# Designing a minibinder against RimP

The binder covered a patch of Cytophaga ribosome maturation factor RimP made up of an exposed beta strand edge, the loop that follows it and a neighbouring helix. A strand edge offers backbone hydrogen bonds to any strand that lines up beside it, and this one was flanked by a mix of nonpolar and charged side chains.

Target sequence: MSKQELEIKTYVSDLLQERAELFLVDIAFSGTHSRRKILVILDKDSGILIDECGEFSRALGNLIEENNLFGDNAYVLEVSSPGMDRPLLVSRQYKRRIGNTLSFLLNDGTQFDAVLESVSEEGVVVMPAPQKVKKSNKKEAVVDVAIEPRKLRFEEIKKCNLIVSFK

Starting binder, 88 residues: MKFKKIKKVEDKEKYPAYVDENGNLEIKDGGELVDSDELGLSFVVDSEEIADEITDVYFKYFLPVEPKATLRFRLKDGSKSFIRMVRR

Folding the sequences together gives this model.
């Protein structure tokens, strides 16, 4: 990790201490020495607004310039909300998604969709979609066993994505 | 905000974003400049690729004259919003 990257992480941490409603989702560094790119992904429990990204970017940009971090080299500073197509990366992102359907990939390879019911420090409780059990002489049945809440620890989850329905 | 003139007419055909003869940013397809204020320019774009093209126009044509720009983007489908500060 470069000194510049460490300094930027420090600035981000300091700025977040003053903005308790915001939290860091991800920070990434890319580009070349002549065109560096800094990506800071932020969120808020109610959903971060572009104006909040703007204020944060101005504050971070001022710290970068005041400390002459890049000298004469050009850079792009991006401050972004999480995209809806990105996996959930931090536990705090789940709280906003209570009531939504999520797609889960577990470390054991299991894949399924479920509605997020609750979030704790250690994991989540989800409700799998109801399944109709087809029998020879019945066309519909919903089995209570198939609809029971399921508890997942965050350590069991390899990947989790929001399932978006356009209507 | 004023932009430098495009020197080559054929550049309009190559890029979804360009600077016209009067120094104005034009977006040929996939996006729209929707606001301009003291804090920067605001765009609605179909994709991040279009945002990248607009960013490249700023990097190539405006950073030598204007040492910084603030570009605000929203994807048209509402899935993502982001700020890019382009600086030298």

All structures and changes in binding described here were computed, not measured.

At the start, the binder's last strand ran along that edge, with its S81, I83, M85 and R87 pairing backbone to backbone with the target's S81, V79, L77 and Y75. From the binder's helix, D56 and F59 reached target R35. Each mutant was made by swapping binder residues in the working design, the best one up to that point.

Mutant 1. Swapping F to Y at position 59 and I to L at position 83 made binding much less likely, by the model. F59 had rested against target R35 and A74, and I83 against I50, C53 and G54 on the target's helix. The mutant could not be placed reliably. Leucine branches farther from the backbone than isoleucine and may have suited the strand less well, but neither swap was tested alone.

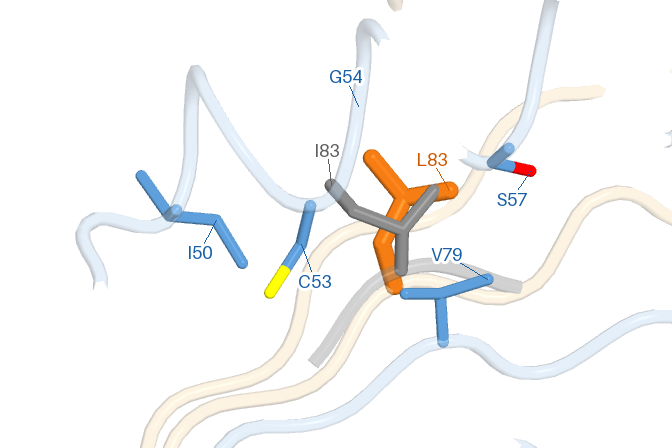
I to L at position 83, with the old side chain gray, the new one orange, and target I50, C53, G54, S57 and V79 blue. Here and below, any dashes link polar atoms that lie close in one sampled model; only those that persist from model to model count as bonds in the text.

Mutant 2. With D to L at position 56 and F to Y at position 59, the model judged the binder less likely to bind. D56 had formed a salt bridge with target R35, whereas the uncharged leucine found no lasting partner. Y59 stayed against R35 but lost target A74. Either loss could have contributed, and the starting sequence remained the working design.

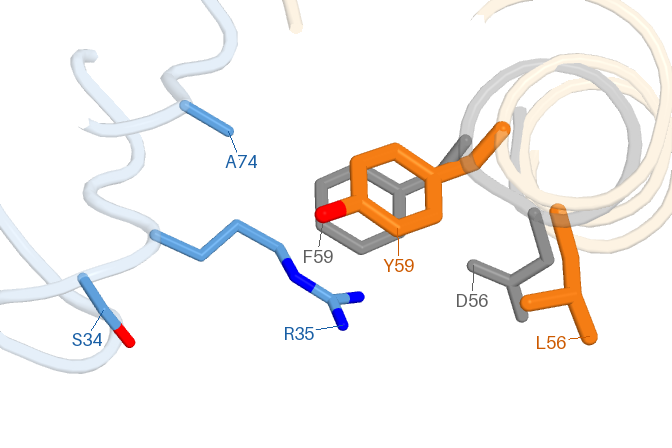
D to L at position 56 and F to Y at position 59, beside target S34, R35 and A74.

Mutant 3. S to D at position 81 and F to Y at position 82 sharply lowered the predicted chance of binding. Binder S81 had touched target I50 and hydrogen bonded with target S80 and S81, while F82 lay over target E78 and S80. No trustworthy complex emerged. A charged aspartate beside the oily I50 was a plausible cause, though the tyrosine may have shared the blame.

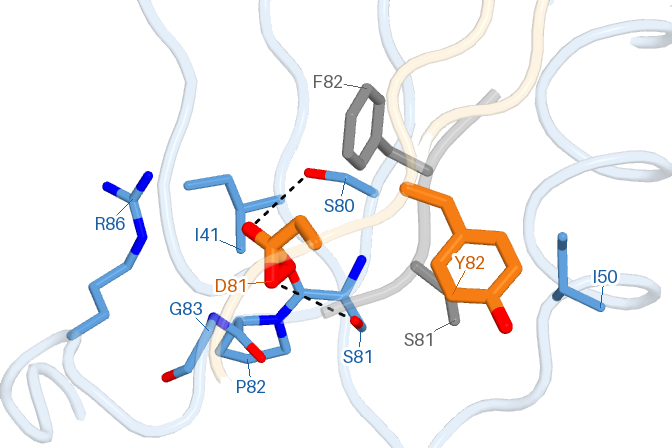
S to D at position 81 and F to Y at position 82, with target residues including I50, S80 and S81.

Mutant 4. N to K at position 24 and M to I at position 85 gave a binder that was more likely to bind, by the model, and it became the working design. Position 24 had no consistent contact before or after. Like the methionine, I85 sat against target S57 and L77 and paired with the L77 backbone. Elsewhere, binder R74 gained contact with target I50, and binder V86 lost target V76. Isoleucine favors strands and may have steadied this one, although its effect was not isolated.

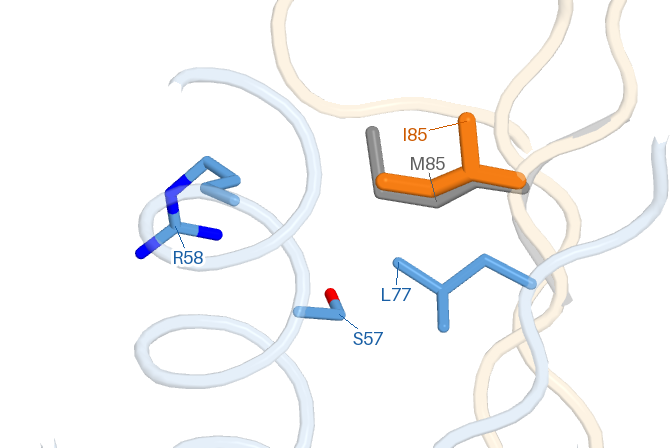
M to I at position 85, next to target S57, R58 and L77.

Mutant 5. Binding was predicted to be less likely after K to R at position 80 and F to W at position 82. R80 kept the lysine's contact with target G83 but also pressed against target R86, another positive charge. W82 covered target E78 and S80, just as phenylalanine had. Other contacts slipped, including binder L39 with target R58 and binder R74 with target I50, perhaps because repulsion or added bulk shifted the fit.

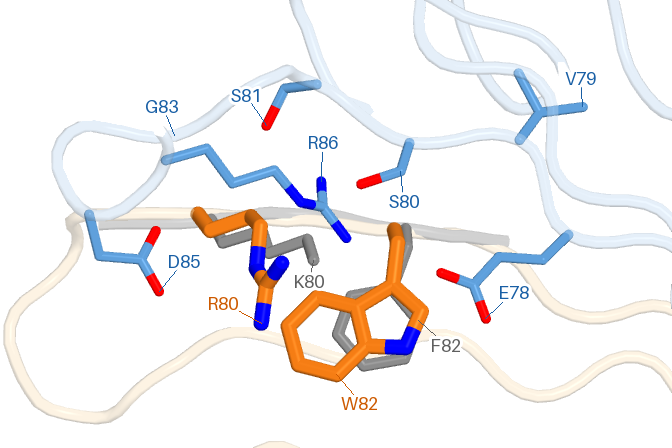
K to R at position 80 and F to W at position 82, with target residues including E78, S80, G83 and R86.

Mutant 6. The model rated S to E at position 81 with R to W at position 87 far less likely to bind. The old residues had held opposite ends of the paired strand, the serine by target I50 and the arginine along target Y75. The mutant's placement was too uncertain to read. As in mutant 3, an acid at position 81 may have been unwelcome, but again it came with a second swap.

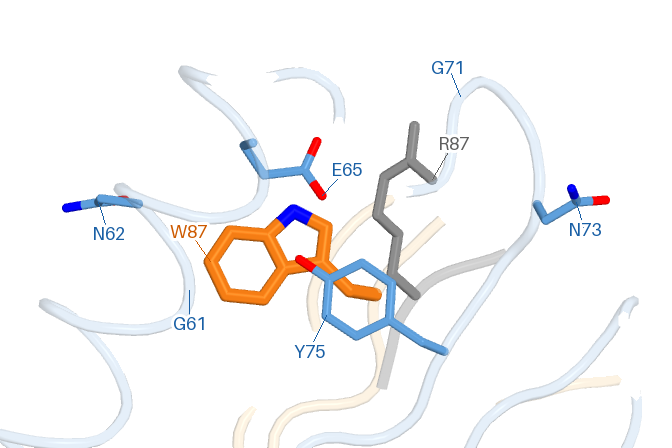
R to W at position 87, with target residues including E65, N73 and Y75.

Mutant 7. L to H at position 39 and R to L at position 72 left the binder less likely to bind in the model. H39 kept the leucine's contact with target R58 and added a hydrogen bond to it. L72 settled against target I50, which the arginine had only grazed. Both looked like gains, so the contacts did not explain the result.

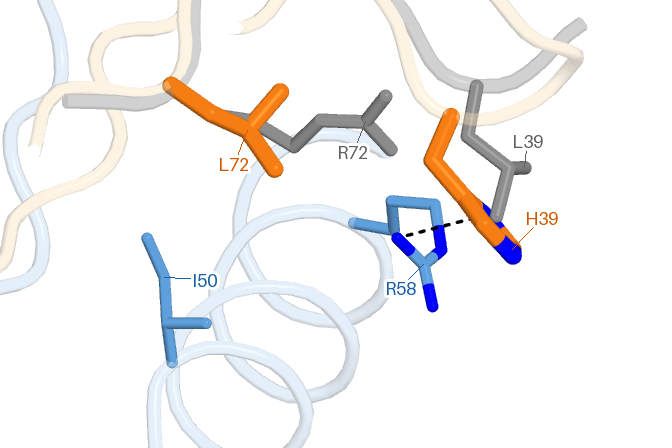
L to H at position 39 and R to L at position 72, with target I50 and R58.

Mutant 8. After K to A at position 80 and R to I at position 87, the computed likelihood of binding fell steeply. K80 had leaned on target G83, and R87 had lain along target Y75 while pairing with its backbone. The model found no dependable arrangement for the mutant. Both swaps shortened a side chain and removed a positive charge, so lost reach or altered charge could have mattered.

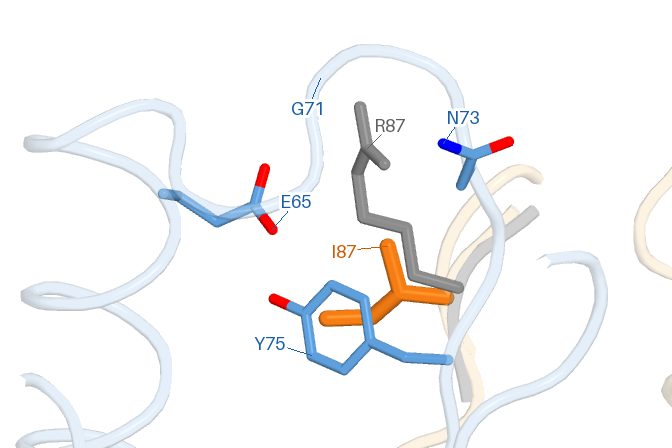
R to I at position 87, near target E65, G71, N73 and Y75.

Mutant 9. V to I at position 45 and F to L at position 73 made binding more likely, by the model, and both joined the working design. Position 45 had no regular target contact, and position 73 only brushed target I50 with either side chain. Next door, however, binder R72 gained a salt bridge with target D51. Binder L39 loosened from target R58, and binder S81 lost its hydrogen bond to target S80. The benefit may have come indirectly, through repacking within the binder.

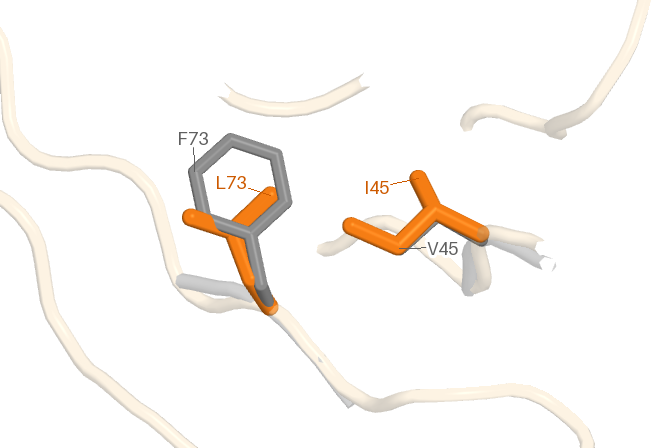
V to I at position 45 and F to L at position 73, with no target residue near enough to show.

Mutant 10. Y to F at position 18 and F to E at position 59 produced a mutant predicted to be much less likely to bind. Position 18 did not engage the target in either form. F59 had spread across target R35, A74 and V76, whereas E59 offered only a salt bridge to R35. This suggested that covering the nonpolar patch was worth more than pairing charges.

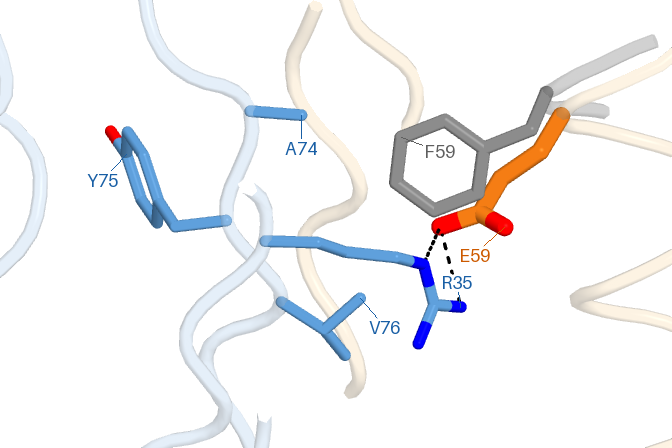
F to E at position 59, facing target R35, A74, Y75 and V76.

Mutant 11. With D to N at position 56 and I to V at position 83, the model judged the binder more likely to bind, and both swaps were carried forward. N56 replaced the salt bridge to target R35 with a hydrogen bond. V83 gave up target S57 but kept I50, C53, G54 and the backbone pairing with V79. Valine shares isoleucine's branch point, unlike the leucine of mutant 1, and its smaller size may have fitted the target's helix better. The credit could belong to either swap.

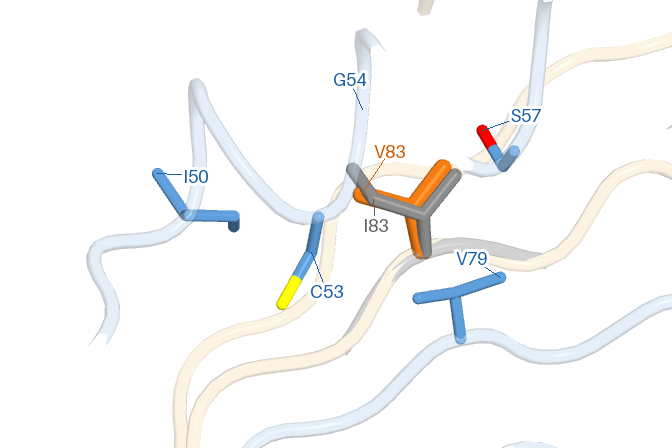
I to V at position 83, beside target I50, C53, G54, S57 and V79.

Mutant 12. P to V at position 16 and S to F at position 79 made binding far less likely in the prediction. P16 had no lasting target contact, while S79 had touched target M84 and bonded to its backbone. The mutant had no convincing position on the target. Both swaps fell in binder loops and might have changed their shape, but the cause stayed unclear.

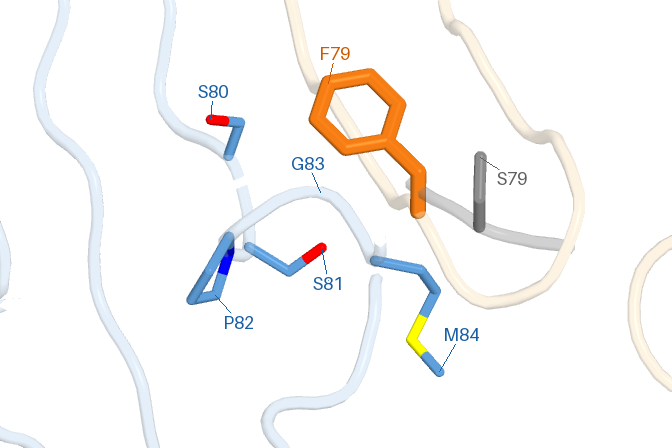
S to F at position 79, with target S80, S81, P82, G83 and M84.

Mutant 13. Pairing G to A at position 31 with S to F at position 79 lowered the modelled chance of binding. F79 kept the serine's contacts with target M84 and also reached target D85, V164 and F166. Position 31 stayed out of the interface. The contacts did not account for the decline, though replacing a glycine can strain a fold.

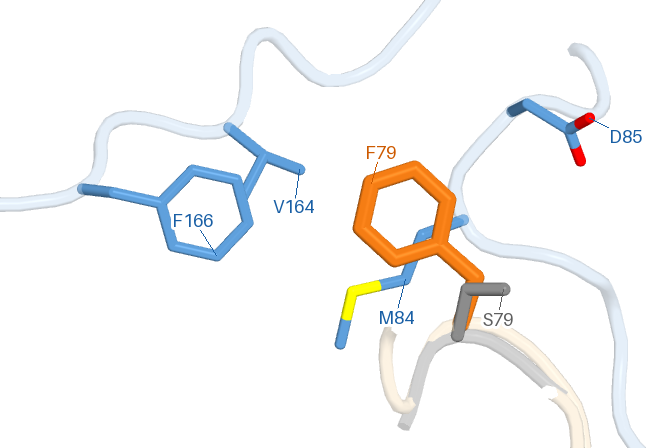
S to F at position 79, with target M84, D85, V164 and F166.

Mutant 14. The binder was much less likely to bind, by the model, with L to P at position 39 and R to F at position 84. L39 had only skimmed target R58. R84, although near the positive target K37, had lain across target V76 and formed a salt bridge with target E78. No reliable complex was predicted. Phenylalanine could not supply that bridge, and proline may also have distorted its loop.

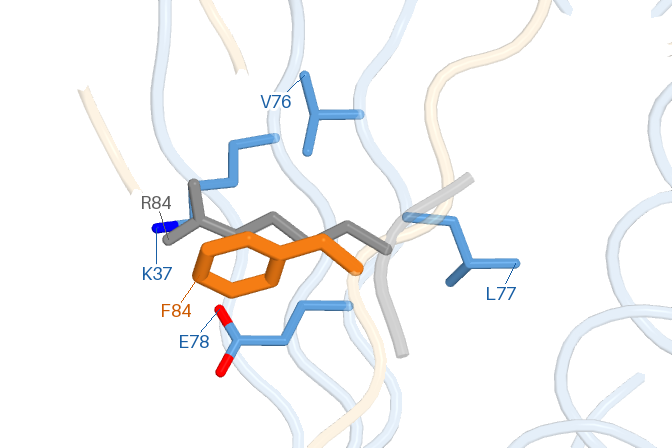
R to F at position 84, near target K37, V76, L77 and E78.

Mutant 15. R to V at position 74 and S to E at position 79 greatly reduced the predicted likelihood of binding. V74 still met target I50, and E79 still touched target M84, but the backbone hydrogen bond to M84 was gone. New contacts from binder S81 to target S80 and binder R88 to target A74 did not compensate. The lost bond or the shift toward negative charge may have been responsible.

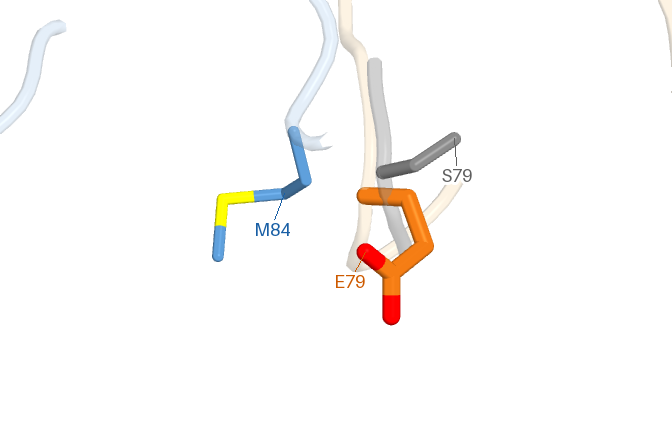
S to E at position 79, beside target M84.

Mutant 16. For L to Y at position 73 and R to K at position 88, the model found binding less likely. Before and after, position 73 made only glancing contact with target I50, as did position 88 with target A74. Binder V83, however, lost touch with target I50, so the larger tyrosine may have disturbed the packing nearby.

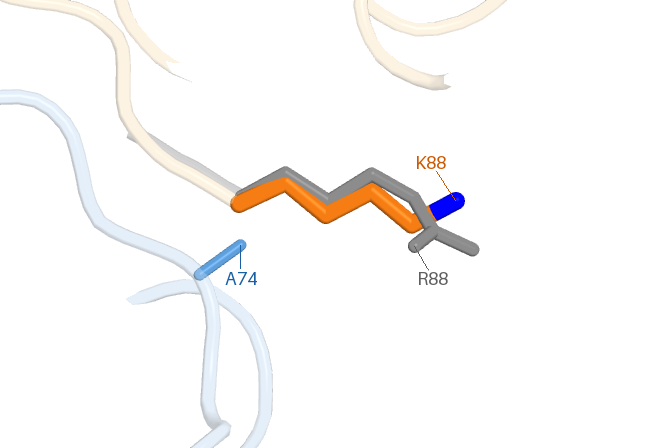
R to K at position 88, near target A74.

Mutant 17. N to Y at position 56 and F to W at position 59 gave a design computed to be less likely to bind. Y56 lost the hydrogen bond to target R35 and found no replacement. W59 stayed on target R35 and A74 but no longer covered V76. The bigger rings apparently fitted this patch less well.

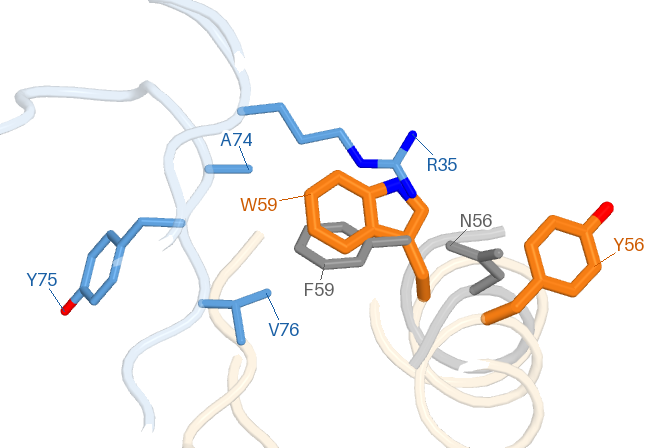
N to Y at position 56 and F to W at position 59, with target R35, A74, Y75 and V76.

The best design overall was mutant 11, which was far more likely to bind than the start, by the model, and had a confidently predicted interface. It carried N to K at position 24, V to I at 45, D to N at 56, F to L at 73, I to V at 83 and M to I at 85.

Final binder: MKFKKIKKVEDKEKYPAYVDENGKLEIKDGGELVDSDELGLSFVIDSEEIADEITNVYFKYFLPVEPKATLRLRLKDGSKSFVRIVRR

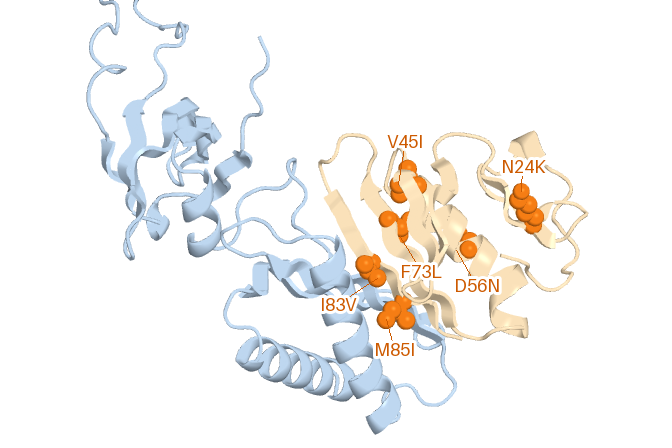
The final complex, with the target pale blue, the binder pale orange and the side chains changed from the start as orange spheres.

The predictions favored a binder that paired a strand with RimP's exposed edge, through backbone bonds from binder positions 79, 81, 83, 85 and 87. The preferred side chains were compact: serine at 79 and 81, and branched, nonpolar valine and isoleucine at 83 and 85 against the target's helix. Lysine at 80 and phenylalanine at 82 added packing, while arginines at 72, 84 and 87 met target D51, E78 and E65. On the binder's helix, the favored pairing was phenylalanine at 59, covering target R35, A74 and V76, with a small polar partner for R35 at 56.

Since swaps always came in pairs, the warnings were less certain for any single position. The model disfavored mutants with acids at binder positions 59, 79 or 81, bulkier aromatics at 56, 59, 79 or 82, leucine at 83, or nonpolar replacements for the interface arginines. Extra contacts did not guarantee better predicted binding, and the gains came with modest swaps that kept the strand pairing intact.